# Nanobody recognition of a Pseudoalteromonas DUF3224 protein

The target is a DUF3224 domain-containing protein from Pseudoalteromonas.

Target sequence: MSKFTIESWQENDVMKGKNTQASLRSAVIKKHYVGVLQGTSVTHYSLYYLPNGSATFTGIEVFTGQYQASEGSISLLHEGLFEHGEAKGALTVIEGSGTEQLKTISGTAHFCAGEQKEHELHTHFSL

Starting nanobody, numbered sequentially along the chain: QVQLQESGGGLVQPGGSLRLSCAASGTTSGLAWMGWYRQAPGKERELVASIFGEGGTSYAESVEGRFTISRDNVKNTLYLQMNSLKPEDTAMYYCRDFISGSWGQGTQVTVSS

The two are predicted to dock like this:
Amino acid sequence: MSKFTIESWQENDVMKGKNTQASLRSAVIKKHYVGVLQGTSVTHYSLYYLPNGSATFTGIEVFTGQYQASEGSISLLHEGLFEHGEAKGALTVIEGSGTEQLKTISGTAHFCAGEQKEHELHTHFSL
Amino acid sequence: QVQLQESGGGLVQPGGSLRLSCAASGTTSGLAWMGWYRQAPGKERELVASIFGEGGTSYAESVEGRFTISRDNVKNTLYLQMNSLKPEDTAMYYCRDFISGSWGQGTQVTVSS
């Protein structure tokens, strides 16, 4: 289990919705992790906002630092949803993306944040 | 360190309006993911409204259509516009920064004839 903080969140228009239409935006989000993951990451999201205020997002996160004292980088594919005041994400390690001591890294991760207490990433990785 | 300070509460008649403000300081990510909670005496704190990124919003069913969450990134301030207030809306209202997990100290809203 790892805790994270978001250090920056920058969004840009990709396609503006008109009136009550959906909109597509991009976001660059930088994070700091402590715990099983120790380091920083940059995530690039595609965010699709519906008129009702829900959002679907997908993207790629590149983490740099340590996983259980092993040094390297990990790239993660995100599938996520914001709905009912909560953000949920399912993450998959991109096969072949690991570097240094993490070359063979694989697995999944998930988070659910919002009404929950803390920003926690639950990792299920294998080397 | 994120610090949050609510204001704008008070005593109002049923059917009236109030606008709550939450001034934020010390944030590094702005107000990208924020919410308003309320707690009535003897009840658990409940999420009333939230704002997620530039286009995400969520409202509790009990306030939908009456309350509007918004923010001003220049002033670093989150707002809750509360219209058509009911006695059931009487509570202490808190803002929360979901990114840091920080809470404000709250502002009281009392709706009574």

All structures and binding outcomes here are computed, not measured.

## CDR2 and its neighbours

The first variant changes binder Gly53 to Asp, Ser58 to Tyr and Phe98 to Trp, and is predicted to bind far more weakly. Originally, Ser58 hydrogen-bonds to the backbone of target Gly85, and Phe98 rests on target Gly114. The variant cannot be placed reliably, and no single substitution can be blamed.

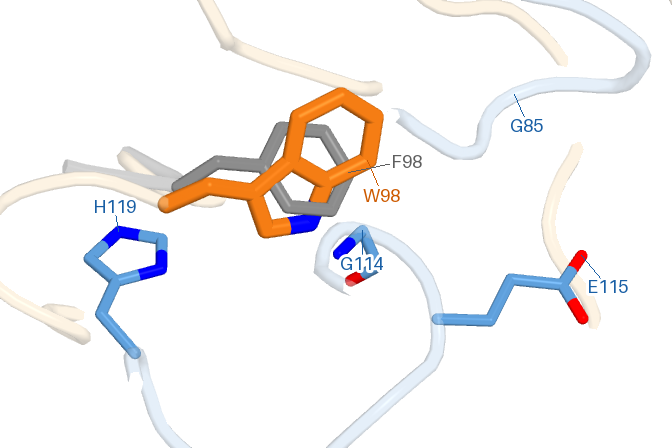
Binder Phe98 to Trp, overlaid on the earlier pose, with the old side chain gray, the new one orange and target Gly114, Glu115 and His119 blue. In every panel, a dashed line is a polar contact in that particular model; the description keeps to bonds found in a majority of the models.

Changing binder Phe52 to Val makes the modelled interaction much weaker. The phenyl ring sits among target Trp9, Phe57, Phe82 and Ala87. Valine, which yields no dependable complex, is probably too short to fill this hydrophobic site.

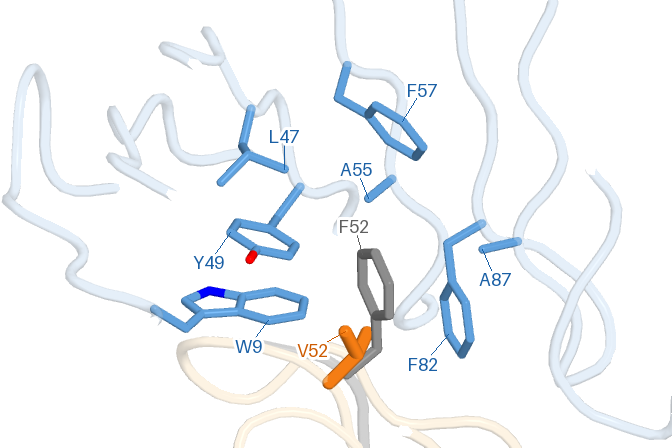
Binder Phe52 to Val, overlaid on the earlier pose near target Trp9, Phe57 and Phe82.

Binder Gly55 to Arg is expected to hurt. Glycine only grazes the target, whereas arginine forms a salt bridge with target Asp13 and a hydrogen bond to Ser23. It also approaches target Arg25, whose like charge may offset those gains.

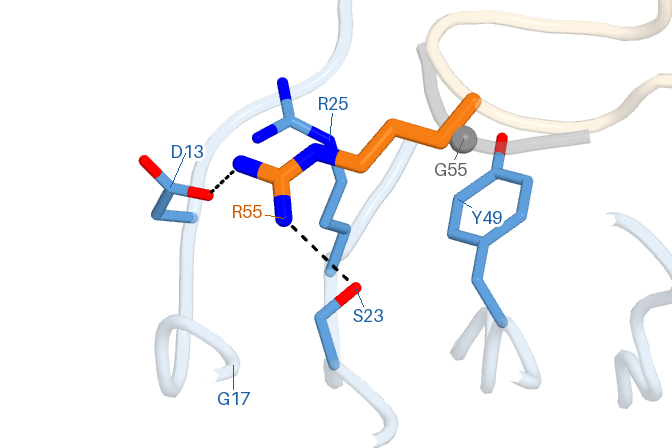
Binder Gly55 to Arg beside target Asp13, Ser23 and Arg25.

Binder Ser58 to Asp leaves predicted binding about the same. Both residues touch target His84 and hydrogen-bond to the Gly85 backbone, which may explain the tolerance.

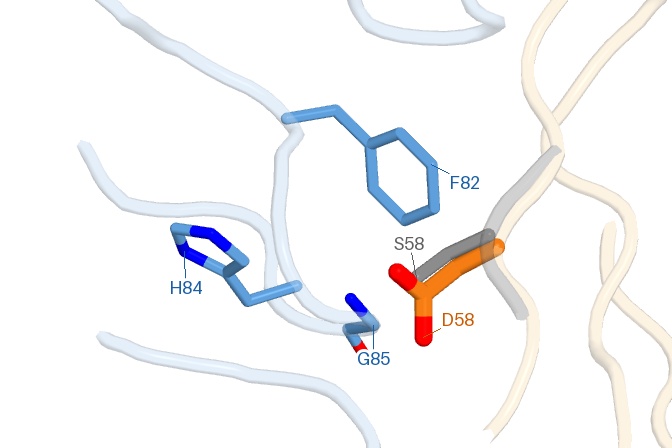
Binder Ser58 to Asp beside target Phe82, His84 and Gly85.

With binder Glu54 to Met, the modelled interaction is essentially unchanged. The hydrogen bonds to target Glu11 and Tyr49 come from the binder's backbone and survive, as does packing against target Glu11 and Arg25. The starting sequence remains the best design so far.

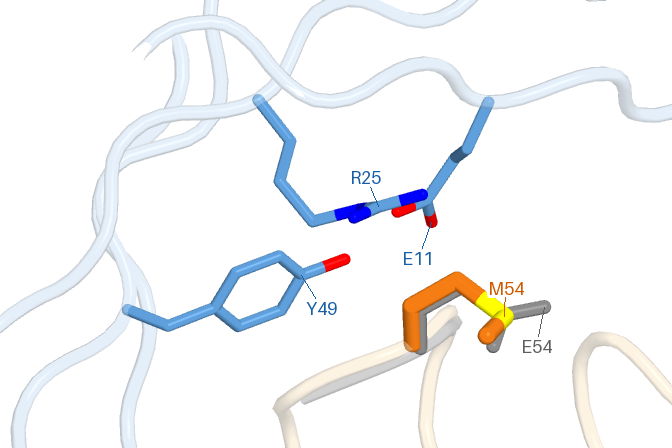
Binder Glu54 to Met beside target Glu11, Arg25 and Tyr49.

## CDR3 around target His119

The variant with binder Ile99 to Tyr is predicted to bind more tightly and becomes the best design so far. Isoleucine leans on target Ile6, while the larger ring spans target Phe4, Ile6, Trp9 and His119. This broader, largely aromatic contact plausibly outweighs the loss of a backbone hydrogen bond to His119.

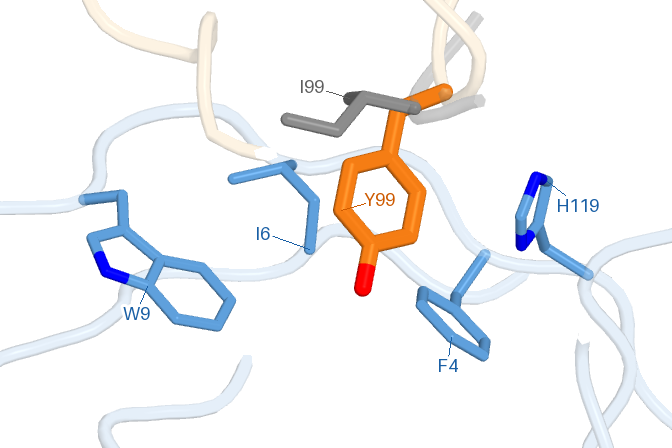
Binder Ile99 to Tyr among target Phe4, Ile6, Trp9 and His119.

With Tyr99 carried forward, binder Phe98 to Gly greatly weakens the modelled interaction. Packing against target Glu115 and a backbone hydrogen bond to target His119 both disappear. Glycine may also loosen the loop that presents Tyr99.

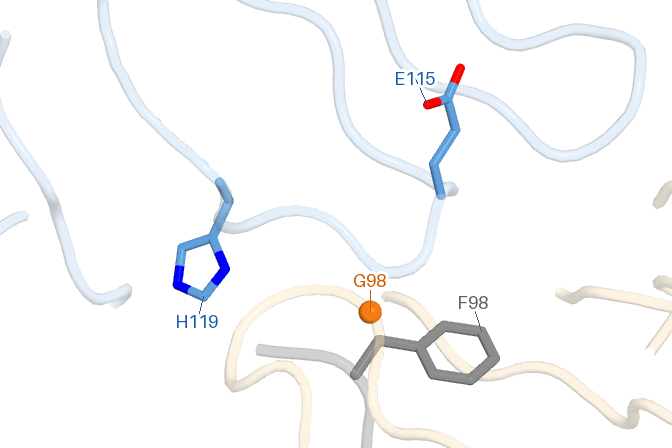
Binder Phe98 to Gly beside target Glu115 and His119.

## The CDR2 turn and flanking loops

Combining binder Phe52 to Leu, Gly55 to Val and Ser58 to Glu is expected to hurt severely. No credible binding geometry emerges. Losing the ring at 52 is a likely contributor, given the valine result, but the substitutions cannot be separated.

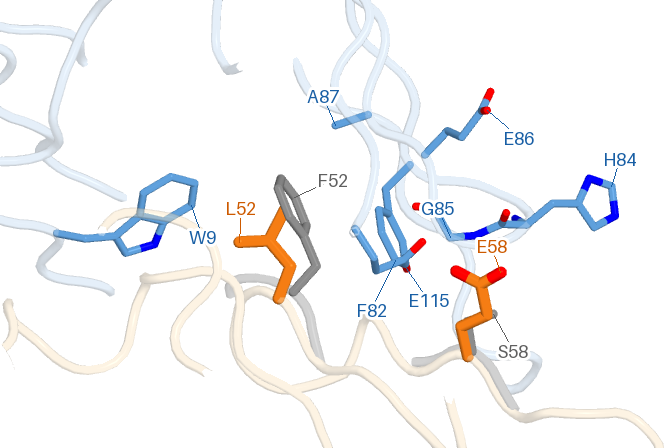
Binder Phe52 to Leu and Ser58 to Glu, overlaid on the earlier pose near target Trp9, Phe82 and His84.

Binder Glu54 to Met, now alongside Tyr99, gives a variant predicted to bind more weakly. Its contacts with target Glu11, Arg25 and Tyr49 persist, so they do not explain why a previously neutral substitution now carries a cost.

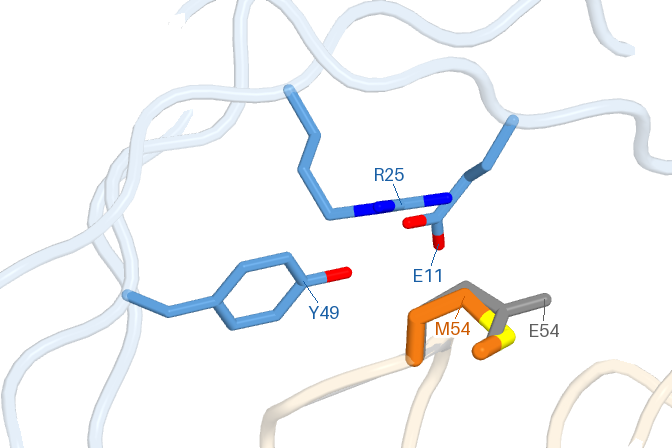
Binder Glu54 to Met with target Glu11, Arg25 and Tyr49.

When binder Ser29 to Trp, Ser50 to Asn and Phe98 to Tyr come together, the modelled interaction gets far weaker. Ser29 in CDR1 had hydrogen-bonded to the target backbone at Glu7 and Trp9, and Ser50 to target Glu115. Larger residues might disrupt these close approaches, but the variant's placement is too uncertain to tell.

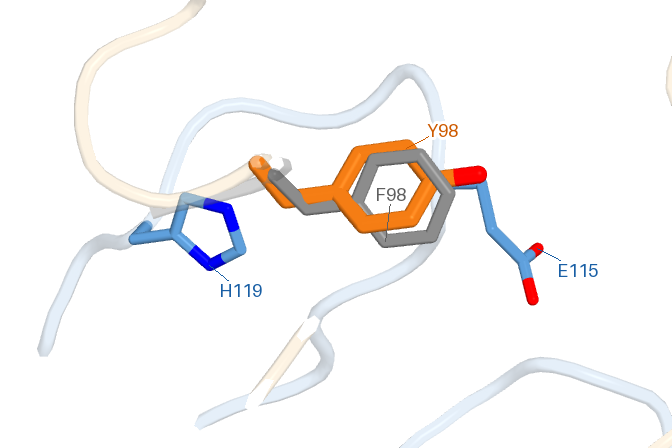
Binder Phe98 to Tyr, overlaid on the earlier pose near target Glu115 and His119.

Binder Gly56 to Thr is expected to hurt greatly. Glycine lightly brushes target Tyr49, Gly53 and Phe82. Threonine gives no reliable complex, perhaps because it crowds them or strains the turn.

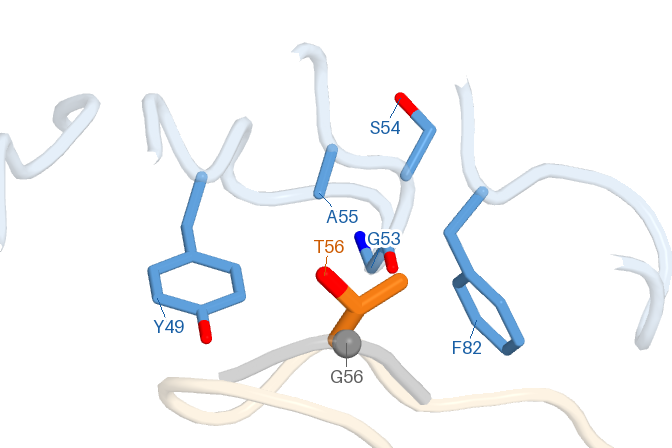
Binder Gly56 to Thr, overlaid on the earlier pose near target Tyr49, Gly53 and Phe82.

With binder Phe52 to Tyr, the nanobody is predicted to bind much more weakly and finds no convincing orientation. Only a hydroxyl is added, suggesting that the site around target Phe57, Phe82 and Ala87 lacks room or a polar partner for it.

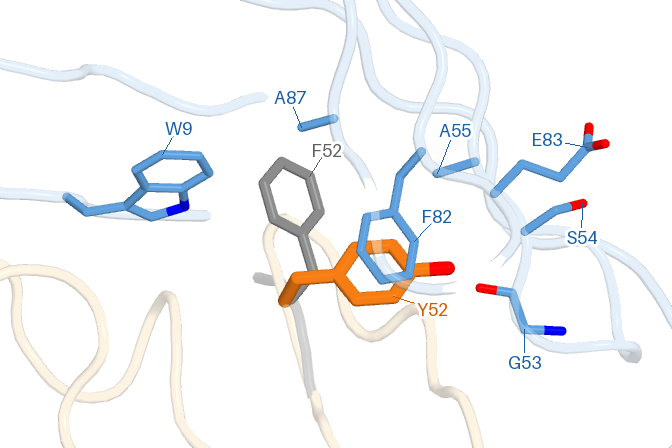
Binder Phe52 to Tyr, overlaid on the earlier pose near target Trp9, Phe82 and Ala87.

Binder Gly56 to Ser makes the modelled interaction far weaker, again without a trustworthy complex. Since even this small side chain fares like threonine, the position probably needs glycine's minimal size or unusual backbone angles.

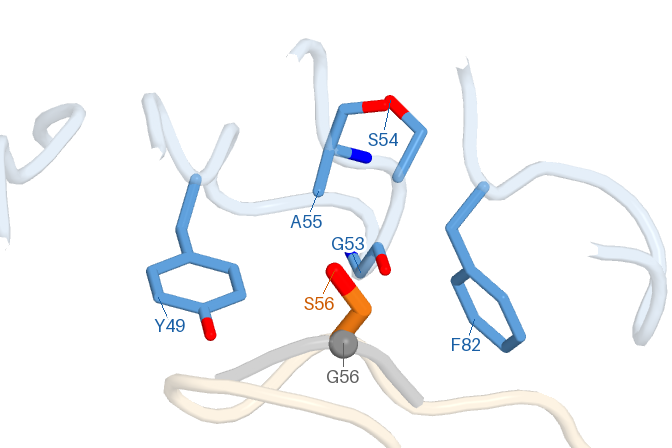
Binder Gly56 to Ser, overlaid on the earlier pose near target Tyr49, Gly53 and Phe82.

Together, binder Ser50 to Glu, Gly53 to Asp and Tyr99 to Asn are expected to hurt badly. The new contacts are uncertain. The added carboxylates could repel target Glu115 and Glu11, respectively, while asparagine gives up the ring that covers target Phe4 and Ile6.

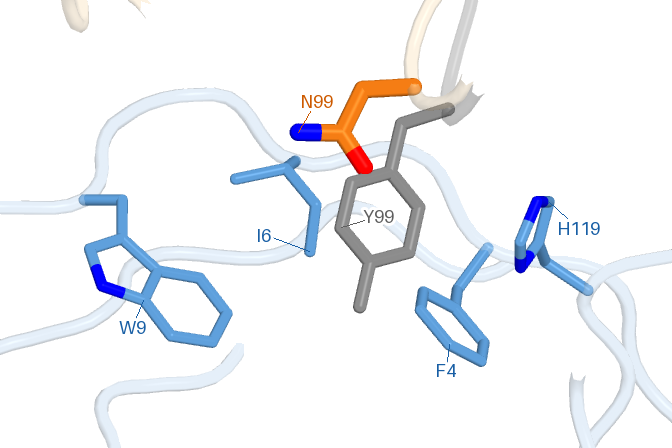
Binder Tyr99 to Asn, overlaid on the earlier pose near target Phe4, Ile6 and Trp9.

A variant carrying binder Ser29 to Asp, Gly53 to Trp and Phe98 to Lys is predicted to bind far more weakly. It alters all three loops, replacing a hydrogen-bond donor beside target Glu7 and the ring against target Glu115. Without a dependable structure, the cause stays unresolved.

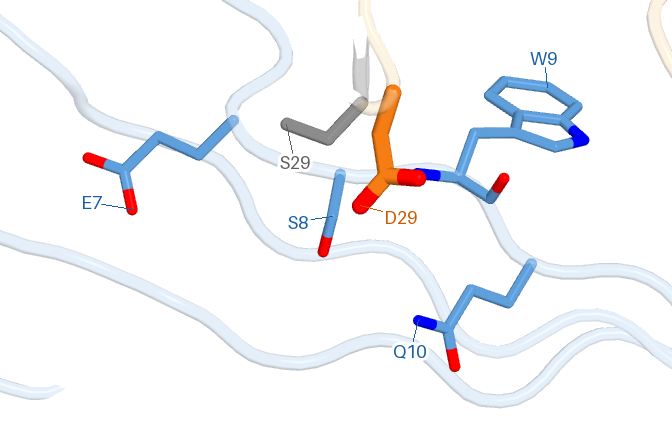
Binder Ser29 to Asp, overlaid on the earlier pose near target Glu7, Ser8 and Trp9.

Binder Gly55 to Arg, this time in the Tyr99 design, leaves predicted binding about level and is not kept. Arginine again pairs with target Asp13 and lies against target Tyr49 and Arg25, so attraction and repulsion may roughly cancel.

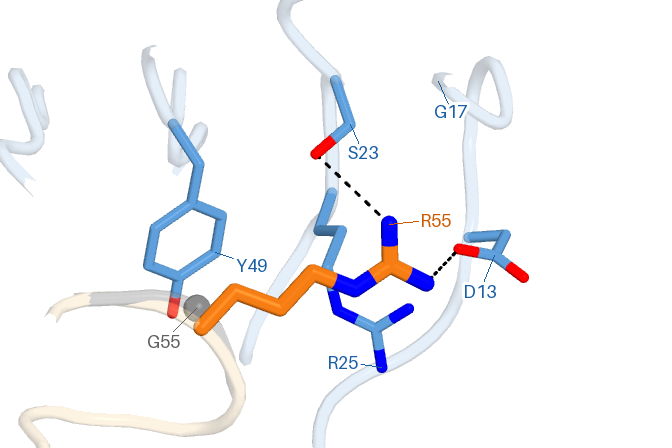
Binder Gly55 to Arg beside target Asp13, Arg25 and Tyr49.

## CDR1 and the adjoining CDR2 tip

Changing binder Trp33 to Phe makes the modelled interaction stronger, and Phe33 joins Tyr99 in the best design so far. The smaller ring keeps contact with target Phe82, Ala87, Ala113 and Gly114 while releasing Glu86 and His119. It may let its neighbours settle better, as binder Ser58 regains target Phe82 and binder Phe98 shifts from target Glu115 to Gly114.

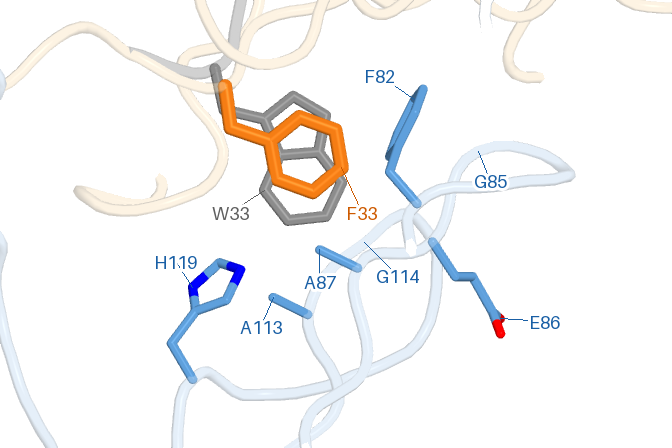
Binder Trp33 to Phe among target Phe82, Ala87, Ala113 and Gly114.

Binder Gly30 to Thr, Gly53 to Ser and Gly55 to Asp are jointly expected to hurt a great deal. Gly30 skims the target strand from Ile6 to Trp9, where threonine might not fit, and Asp55 could face the acidic target Asp13. Both ideas are tentative, since the variant has no well-defined placement.

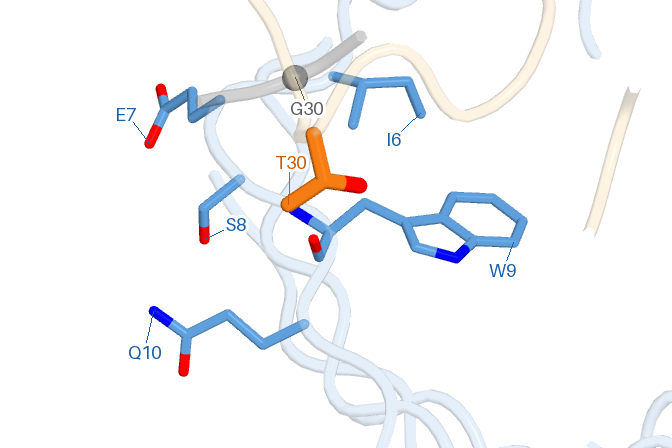
Binder Gly30 to Thr, overlaid on the earlier pose near target Ile6, Ser8 and Trp9.

With binder Gly53 to Met, Glu54 to Met and Gly55 to Arg, the nanobody is predicted to bind more tightly, and all three are kept. Met53 reaches target Trp9 and Ile29, where glycine offered little. Met54 also meets Trp9, keeping its backbone hydrogen bond to target Glu11 but losing the one to Tyr49. Arg55 engages target Asp13 and Ser23, still close to Arg25.

Target Trp9 also trades its contact with binder Phe52 for the framework residues Arg71 and Asn73. Better burial of this tryptophan may explain the gain. Neither Met54 nor Arg55 helps alone in earlier designs, but Met53 is never tested alone, so the credit belongs to the combination.

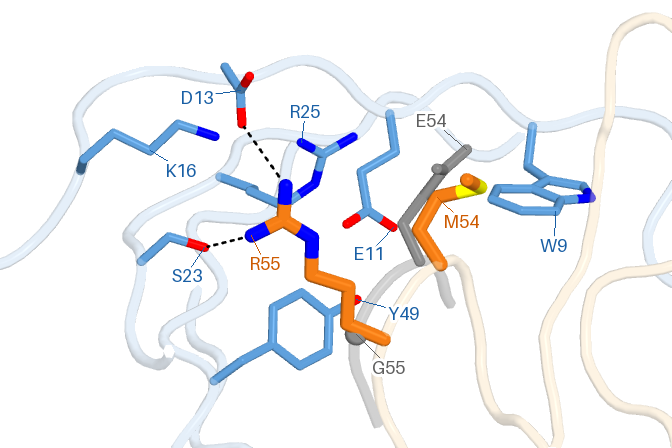
Binder Glu54 to Met and Gly55 to Arg beside target Trp9, Glu11, Asp13 and Arg25.

## The whole interface

The best design overall carries Trp33 to Phe, Gly53 to Met, Glu54 to Met, Gly55 to Arg and Ile99 to Tyr. It is predicted to bind far more tightly than the starting nanobody, with a confidently modelled interface.

Final sequence: QVQLQESGGGLVQPGGSLRLSCAASGTTSGLAFMGWYRQAPGKERELVASIFMMRGTSYAESVEGRFTISRDNVKNTLYLQMNSLKPEDTAMYYCRDFYSGSWGQGTQVTVSS

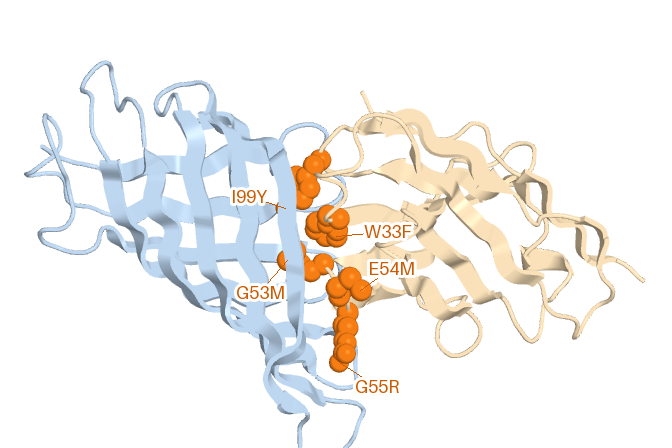
The final complex, with the target pale blue, the binder pale orange and the substituted side chains as orange spheres.

The predictions favor aromatic rings matched to their sites: binder Phe52 against target Phe57, Phe82 and Ala87; binder Phe33 against target Phe82, Ala113 and Gly114; binder Phe98 over target Gly114 and Glu115; and binder Tyr99 across target Phe4, Ile6 and His119. At the CDR2 tip they favor Met53, Met54 and Arg55 as a set, bringing flexible hydrophobic chains to target Trp9 and a positive charge to target Asp13. Binder Ser29, Thr57 and Ser58 add hydrogen bonds to the target backbone, and aspartate is tolerated at 58 in the starting design.

On the binder, the predictions argue against shrinking Phe52 or giving it a hydroxyl, stripping the side chain from Phe98, and replacing Gly56 even with serine. They also favor judging substitutions at 54 and 55 together with their neighbours, since a new salt bridge alone does not ensure a stronger modelled interaction.